Side-chain preferences of a minibinder against a putative zinc ribbon protein from Weissella muntiaci

A helical phenylalanine of the target, met by side chains from three different binder helices, was the most distinctive residue of the site. It belonged to a putative zinc ribbon domain-containing protein from Weissella muntiaci, and the sequence studied may represent a single domain of that protein. All structures were computational predictions, and all outcomes were calculated from their interfaces rather than measured.

The target sequence was: MEKFCQSCAMPLNTKNLGSEQDGSASMMYCELCYQNGVFTNPEISFTEMLAVGKAGIDQSSSNFITKFMLKALYPASLKRTTRFKNAH

The starting minibinder, of 89 residues, was: SEEEVEELIEEFEELFEEIEEDDDLFEDFEEAVEEFDEAKHGHEGDLSEEELIYMIILARRLLKGDRKAWLKAMREVLIRFLRRLAANQ

Co-folded model of the target and the binder:
């Protein structure tokens, strides 16, 4: 199991894994990005995913400095994912 | 735990290296710091939060013209913050 979703870069755990077509848990992607063996957002761009991820961080319960830290590092984290490492 | 913190610090080091080497990532990082600078005006934290906010802003103003020095300073401030969070566990 990857430590971070290879689509949106969010941390993975046993509660947020996506699903394969046969119902088994994904080893690479979170449930928001990947369901039933397909991406839920198949045409999303790197720039669009950046906006989605930053909005998610802003909506989290994290403190002010933690939100800054996560948003500041997020573009680099997203660029490292399997889905976006060749984008831009 | 201490092991988890050290793993996160290693991830931070790798991310900062990539930000230093990629102009687009560096621009994104600068934008995040600018947003933070603007957002801090509405935030009222305790003294330790105010100290960290001050160090982030001061590093930006003193080192903005030196990408390597600035990113090194930001990394050190953020690692200090991460260790402080872990110590409160």
């Amino acid at each position: 199991m990857e430590k971070f979703c290879q689509s949106c870069a969010m941390p993975l755990n046993t509660k947020n894994l996506g699903s394969e077509q046969d119902g088994s848990a994904s080893m690479m992607y979170c449930e928001l990005c990947y369901q039933n063996g397909v991406f839920t957002n198949p045409e999303i761009s790197f720039t669009e995913m950046l906006a989605v991820g930053k909005a998610g961080i802003d909506q989290s319960s994290s403190n002010f400095i933690t939100k800054f830290m996560l948003k500041a590092l997020y573009p680099a984290s997203l660029k490292r994912t399997t889905r976006f490492k060749n984008a831009h | 735990s201490e092991e988890e913190v050290e793993e996160l610090i290693e991830e931070f080091e790798e991310l900062f290296e990539e930000i230093e080497e990629d102009d687009d990532l560096f621009e994104d990082f600068e934008e995040a710091v600018e947003e933070f600078d603007e957002a801090k005006h509405g935030h009222e934290g305790d003294l330790s939060e105010e100290e960290l906010i001050y160090m982030i802003i001061l590093a930006r103003r003193l080192l903005k013209g030196d990408r390597k020095a600035w990113l090194k300073a930001m990394r050190e401030v953020l690692i200090r913050f991460l260790r402080r969070l872990a110590a409160n566990q």

Below, target residues are marked as such, and all other residues and all mutations belong to the binder. The phenylalanine, target F68, lay in a nonpolar stretch with target F64, I65 and M69, covered mainly by binder helices 2, 3 and 4. Helix 1 ran along target L73 and A76 and presented acidic side chains to target K3 and R80. Each mutant was made from, and compared with, the current lead, which was initially the starting design.

The mutations F36L, A39F and M74V left the design a far weaker predicted binder. In helix 2, L36 still met target F64 and F68, and F39 still met target F64. However, V74 in helix 4 no longer reached target F68 as the methionine had, and I56 also lost that contact. Poorer enclosure of this ring may have contributed to the loss.

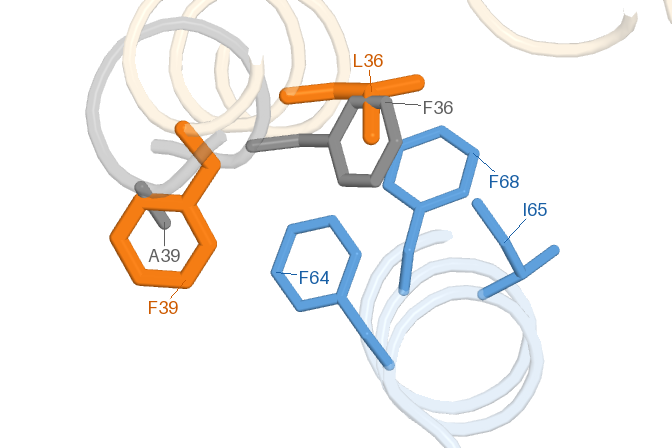
F36L and A39F are shown near target F64, I65 and F68, with old side chains in gray, new ones in orange and target residues in blue. In every panel, a dashed line is a polar contact in that particular model; the text follows the consensus of the predictions, so the two can differ.

Against the current lead, the mutant with I19M, F29A and L52K was predicted to be much weaker. The original residues had rested on target A76, A72 and I65, respectively, and the mutant could not be placed reliably. Removing an aromatic ring and putting a charge beside an isoleucine were both plausible causes.

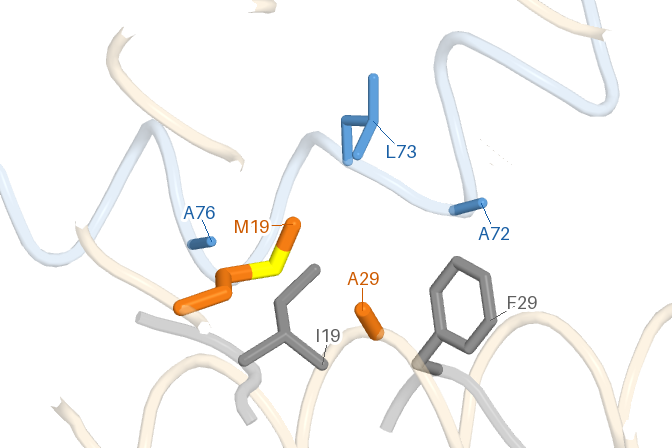
I19M and F29A are shown with target A72, L73 and A76.

Compared with the current lead, the binder carrying E7M, E14M and F81I showed essentially no change in predicted affinity and was not retained. In helix 1, the methionines exchanged salt bridges with target K3 and R80 for packing against the same residues. In helix 4, I81 kept target I65 and M69 but gave up target T66, which L85 picked up. An aromatic ring therefore seemed dispensable at position 81.

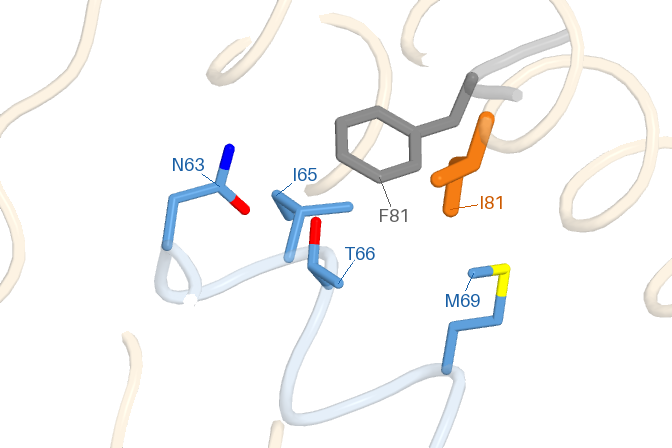
F81I is shown with target N63, I65, T66 and M69.

A32W, F36M and F81Y made the design a much weaker binder in the prediction, with no dependable bound arrangement. A32 had sat against target A72, F36 against target F64 and F68, and F81 against target I65, T66 and M69. Tryptophan may have been too large for a place where two alanines met, although the other mutations could also have been responsible.

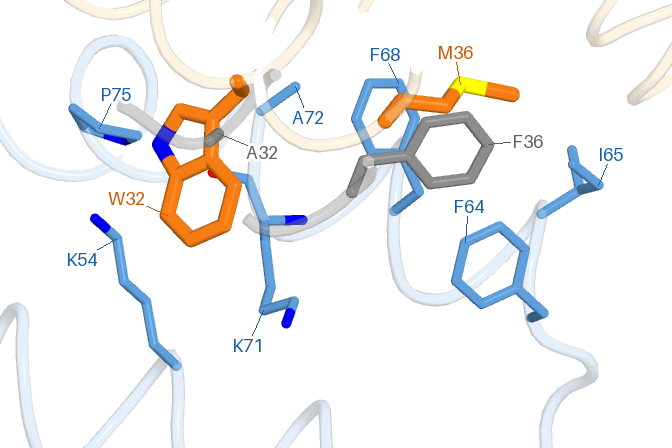
A32W and F36M are shown with target residues including F64, F68 and A72.

Set beside the current lead, the F29W, E49L and F81S mutant was computed to bind far more weakly, and its position on the target was uncertain. F29 had contacted target A72, and E49 target I65. Serine at position 81 would have offered little of the nonpolar surface that had covered target I65 and M69.

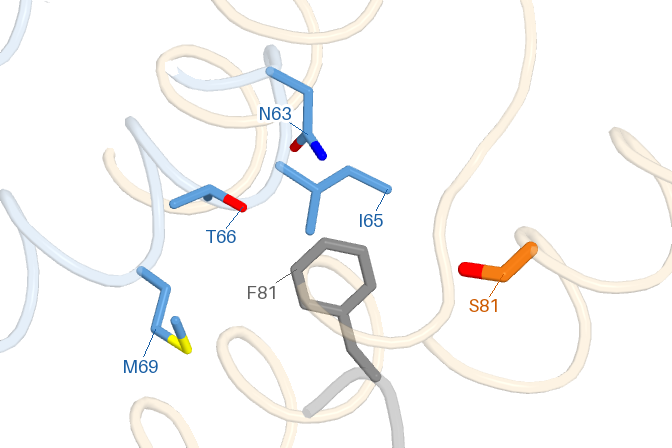
F81S is shown with target N63, I65, T66 and M69, with the mutant superimposed on the earlier design's pose.

Relative to the current lead, the binder with F36N, E49R and I56L showed a large loss of predicted affinity. No trustworthy complex emerged. F36 and I56 had both bordered target F68, while E49 had touched target I65. A small polar amide at position 36 was probably a poor partner for the target's aromatic rings.

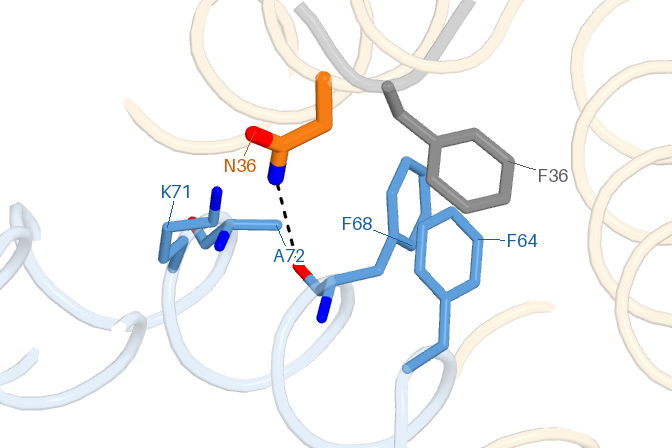
F36N is shown with target F64, F68, K71 and A72.

F12V, D37I and L78M yielded a stronger predicted binder, which became the current lead. In helix 4, M78 kept the leucine's contacts with target F68 and M69 and extended to target L73. In helix 1, V12 only grazed target L73, whereas F12 had lain against target M69 and L73. Position 37 made no lasting contact in either form. The flexible methionine may have used room vacated by the ring, but no mutation was tested alone, and all three were carried forward.

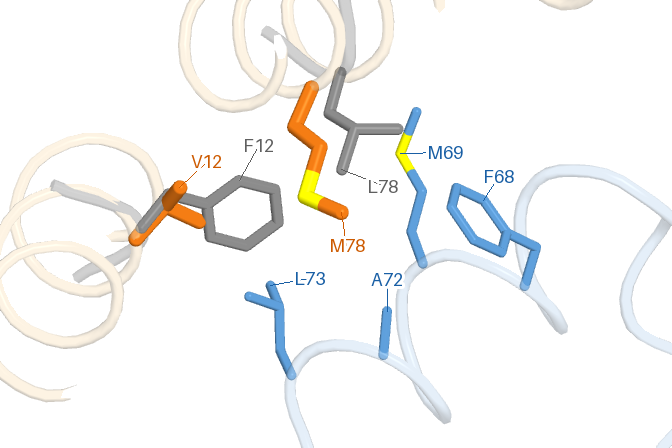
L78M and F12V are shown with target F68, M69, A72 and L73.

Against the current lead, the mutant with E11F, D28S and L82M was predicted to be about equivalent, and it was not kept. Position 11 traded its salt bridge with target R80 for packing against target F4, S77 and R80. S28 stayed on target P75, and position 82 had no stable contact before or after. The new packing may simply have balanced what was lost.

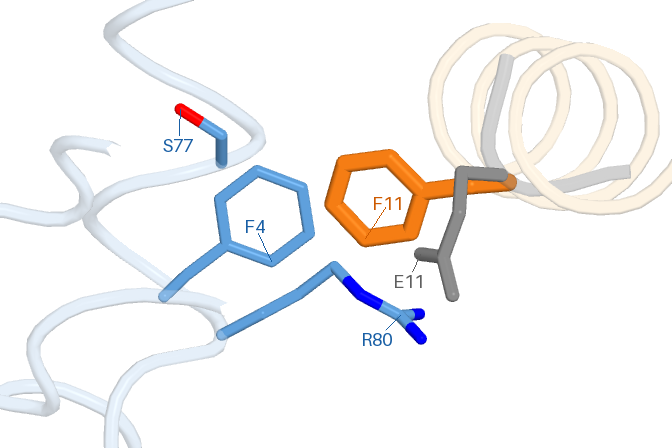
E11F is shown with target F4, S77 and R80.

Compared with the current lead, the binder carrying E7R, D22E and F36L showed a steep fall in computed affinity. R7 replaced a salt bridge to target K3 with a nearby positive charge, while E22 formed a salt bridge with target K79, which D22 had only brushed. L36 retained target F64 and F68. Charge repulsion, the smaller surface of leucine, or both could have accounted for the result.

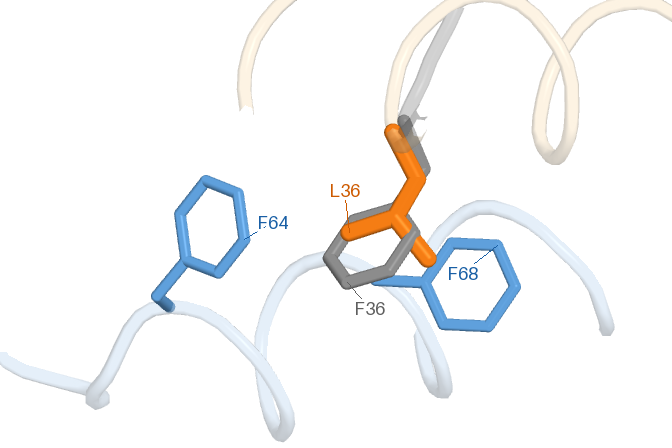
F36L is shown with target F64 and F68.

V33L, A39S and V77R left a binder that was expected to be far weaker. L33 still touched target F68, but S39 lost the alanine's contact with target F64, and R77 lost the valine's marginal contact with target M69. Elsewhere, I56 parted from target F68 and E18 lost its salt bridge to target R80. Added polarity beside the nonpolar stretch was one likely cost.

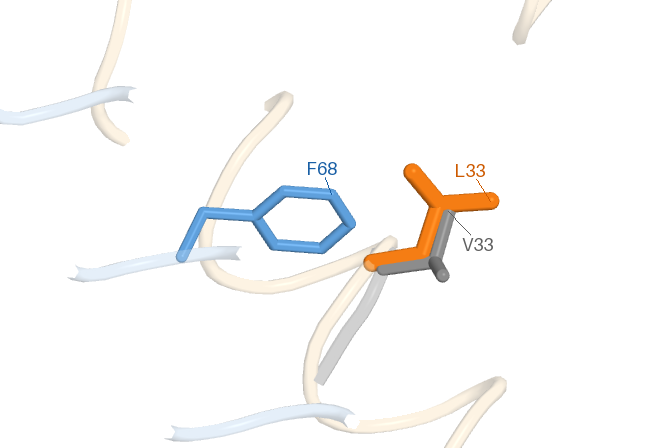
V33L is shown with target F68.

Next to the current lead, the I19W, I53V and F81Y mutant was modelled as much weaker and had no well-defined binding mode. I19 had fitted against target A76, and I53, in helix 3, against target F64. F81Y had now appeared twice in heavily impaired mutants, suggesting, without proving, that a hydroxyl was unwelcome near target I65 and M69.

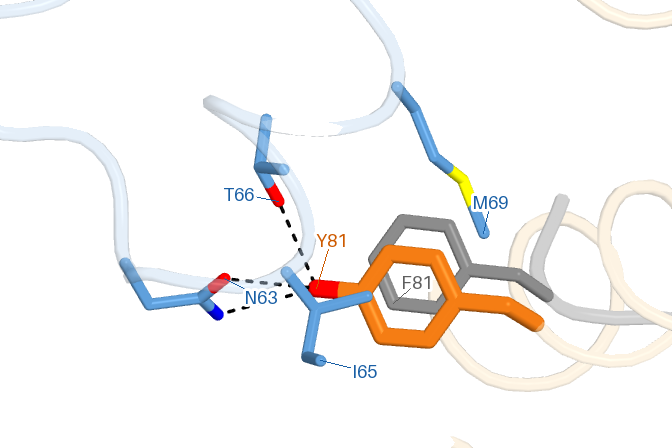
F81Y is shown with target N63, I65, T66 and M69.

Relative to the current lead, the binder with L15K, L25F and I53N showed a large drop in predicted affinity, and its placement was unresolved. L15 had covered target L73, A76 and R80, and L25 target P75, A76 and K79. Lysine would have brought a positive charge near target R80, and asparagine a polar group to target F64, both presumably unfavorable.

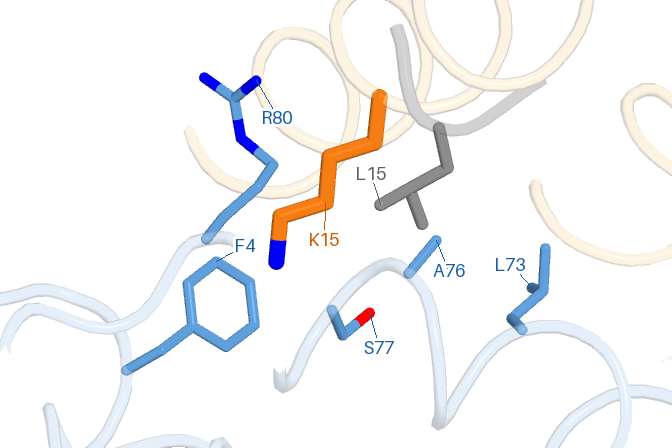
L15K is shown with target F4, L73, A76, S77 and R80.

L15F, A39M and K40R made the design a weaker predicted binder. F15 kept the leucine's partners and added target S77, and positions 39 and 40 remained on target F64. Meanwhile, I19 lost target A76. The larger side chains may have disturbed neighboring packing, although the contacts gave no clear explanation.

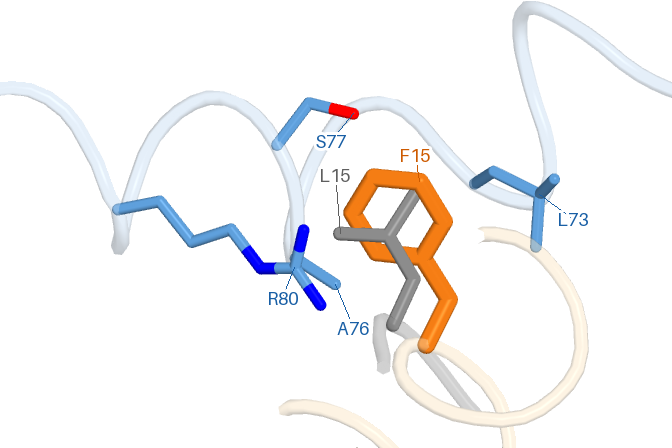
L15F is shown with target L73, A76, S77 and R80.

Against the current lead, the mutant with L25Q, L52W and M78V was computed to be far weaker. V78 held target M69 but no longer reached target F68 or L73, and L15 also lost target L73. Q25 gave up target P75, while W52 stayed on target I65. The thinner packing at the center of the site suggested that position 78 needed more reach than valine provided.

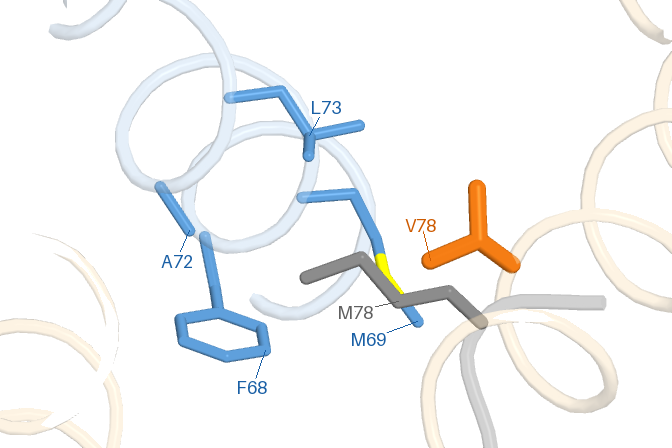
M78V is shown with target F68, M69, A72 and L73.

Compared with the current lead, the binder carrying E18D, H43Y and I56V showed no appreciable change in predicted affinity and was set aside. D18 preserved the salt bridge with target R80 without the glutamate's packing, and the loop residue Y43 remained on target F64. V56 withdrew from target F68 and L52 from target I65, losses perhaps offset by a new contact between F36 and target I65.

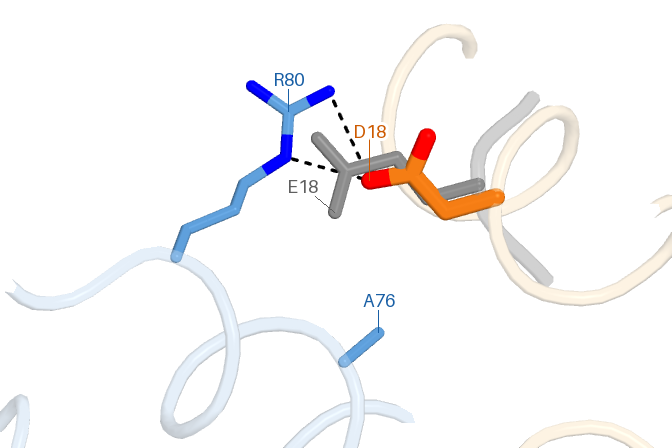
E18D is shown with target A76 and R80.

E11P, I19P and L25A produced a far weaker predicted binder that could not be positioned with confidence. The mutations removed the salt-bridge partner of target R80 at position 11 and nonpolar side chains that had covered target P75, A76 and K79. Proline cannot donate a backbone hydrogen bond, so helix 1 itself was probably disrupted.

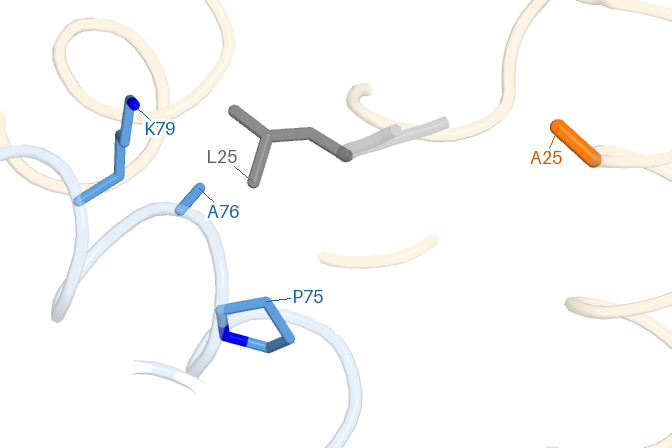
L25A is shown with target P75, A76 and K79, with the mutant superimposed on the earlier design's pose.

Set beside the current lead, the L15F, L52Y and F81K mutant was expected to bind much more weakly, and no reliable complex was obtained. L15 had faced target L73, A76 and R80, while L52 and F81 had shared target I65. A charged lysine on that nonpolar surface was a plausible liability, though L15F had also appeared in an earlier unfavorable mutant.

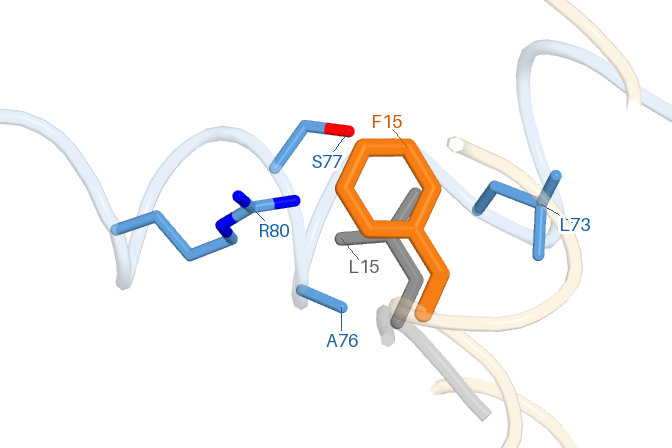
L15F is shown with target L73, A76, S77 and R80.

Relative to the current lead, the binder with E11F, E18D and L52F showed a gain in predicted affinity and replaced it. F11 gave up the salt bridge with target R80 to lie against target F4 and S77, while D18 maintained its own bridge to that arginine. F52 took over the leucine's contact with target I65, which I53 now also reached. In addition, V12 settled against target L73 and D24 met target H88. E11F and E18D had each occurred in a neutral mutant, so the gain may have come from L52F or from the combination.

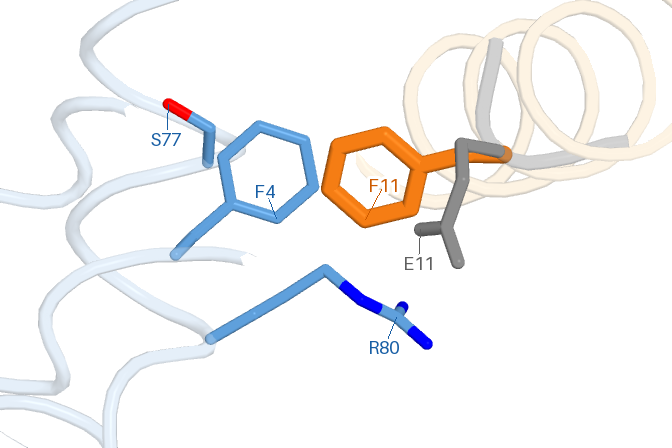
E11F is shown with target F4, S77 and R80.

L8I, V12Y and I53V left the design a weaker predicted binder. Position 8 had no stable target contact in either form. Y12 remained on target L73, but M78 lost that residue, suggesting that the two side chains competed for space. V53 reached neither target F64 nor target I65, both of which the isoleucine had touched, offering another possible cause.

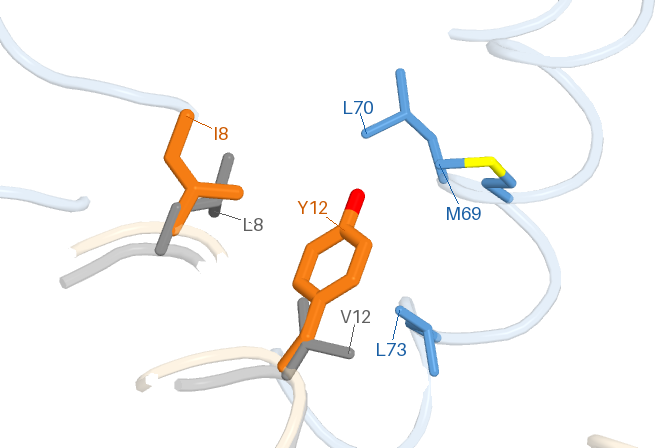
V12Y and L8I are shown with target M69, L70 and L73.

The best design overall therefore carried E11F, F12V, E18D, D37I, L52F and L78M. It was predicted to bind far better than the starting design, and its interface was modelled with confidence.

Its sequence was: SEEEVEELIEFVEELFEDIEEDDDLFEDFEEAVEEFIEAKHGHEGDLSEEEFIYMIILARRLLKGDRKAWLKAMREVMIRFLRRLAANQ

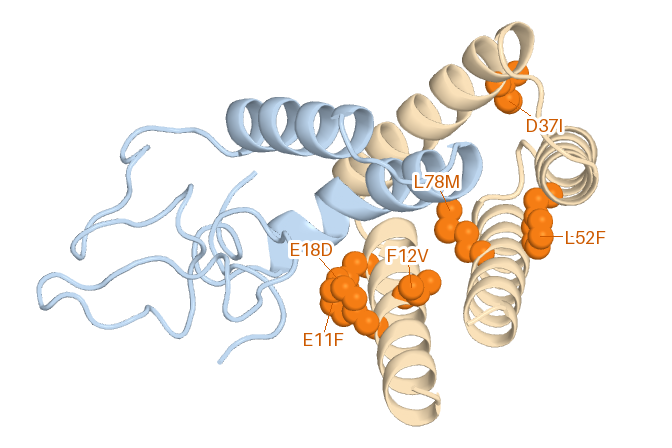
The whole final complex is shown with the target in pale blue, the binder in pale orange and the side chains that differ from the start as orange spheres.

Because mutations were always made in groups, the preferences at individual positions remained inferences. Above all, the predictions favored close nonpolar coverage of target F64, I65, F68, M69 and L73. They favored phenylalanine at position 36, isoleucine at 53, a small alanine at 39, and a hydrocarbon side chain, phenylalanine or isoleucine, at 81. Methionine at 78 did well alongside a compact valine at 12. Phenylalanine at 52 accompanied a gain, whereas lysine, tyrosine and tryptophan there accompanied large losses.

Toward target A72, A76 and R80, the predictions favored retaining L15, I19, L25, F29 and A32, with an acidic residue at 18 to pair with the arginine, and they accommodated a phenylalanine at 11 against target F4. They argued against prolines in helix 1, positive charges near target K3 or R80, polar or charged replacements within the nonpolar patch, added bulk at the contacting alanines, and shorter side chains at positions 53 and 78.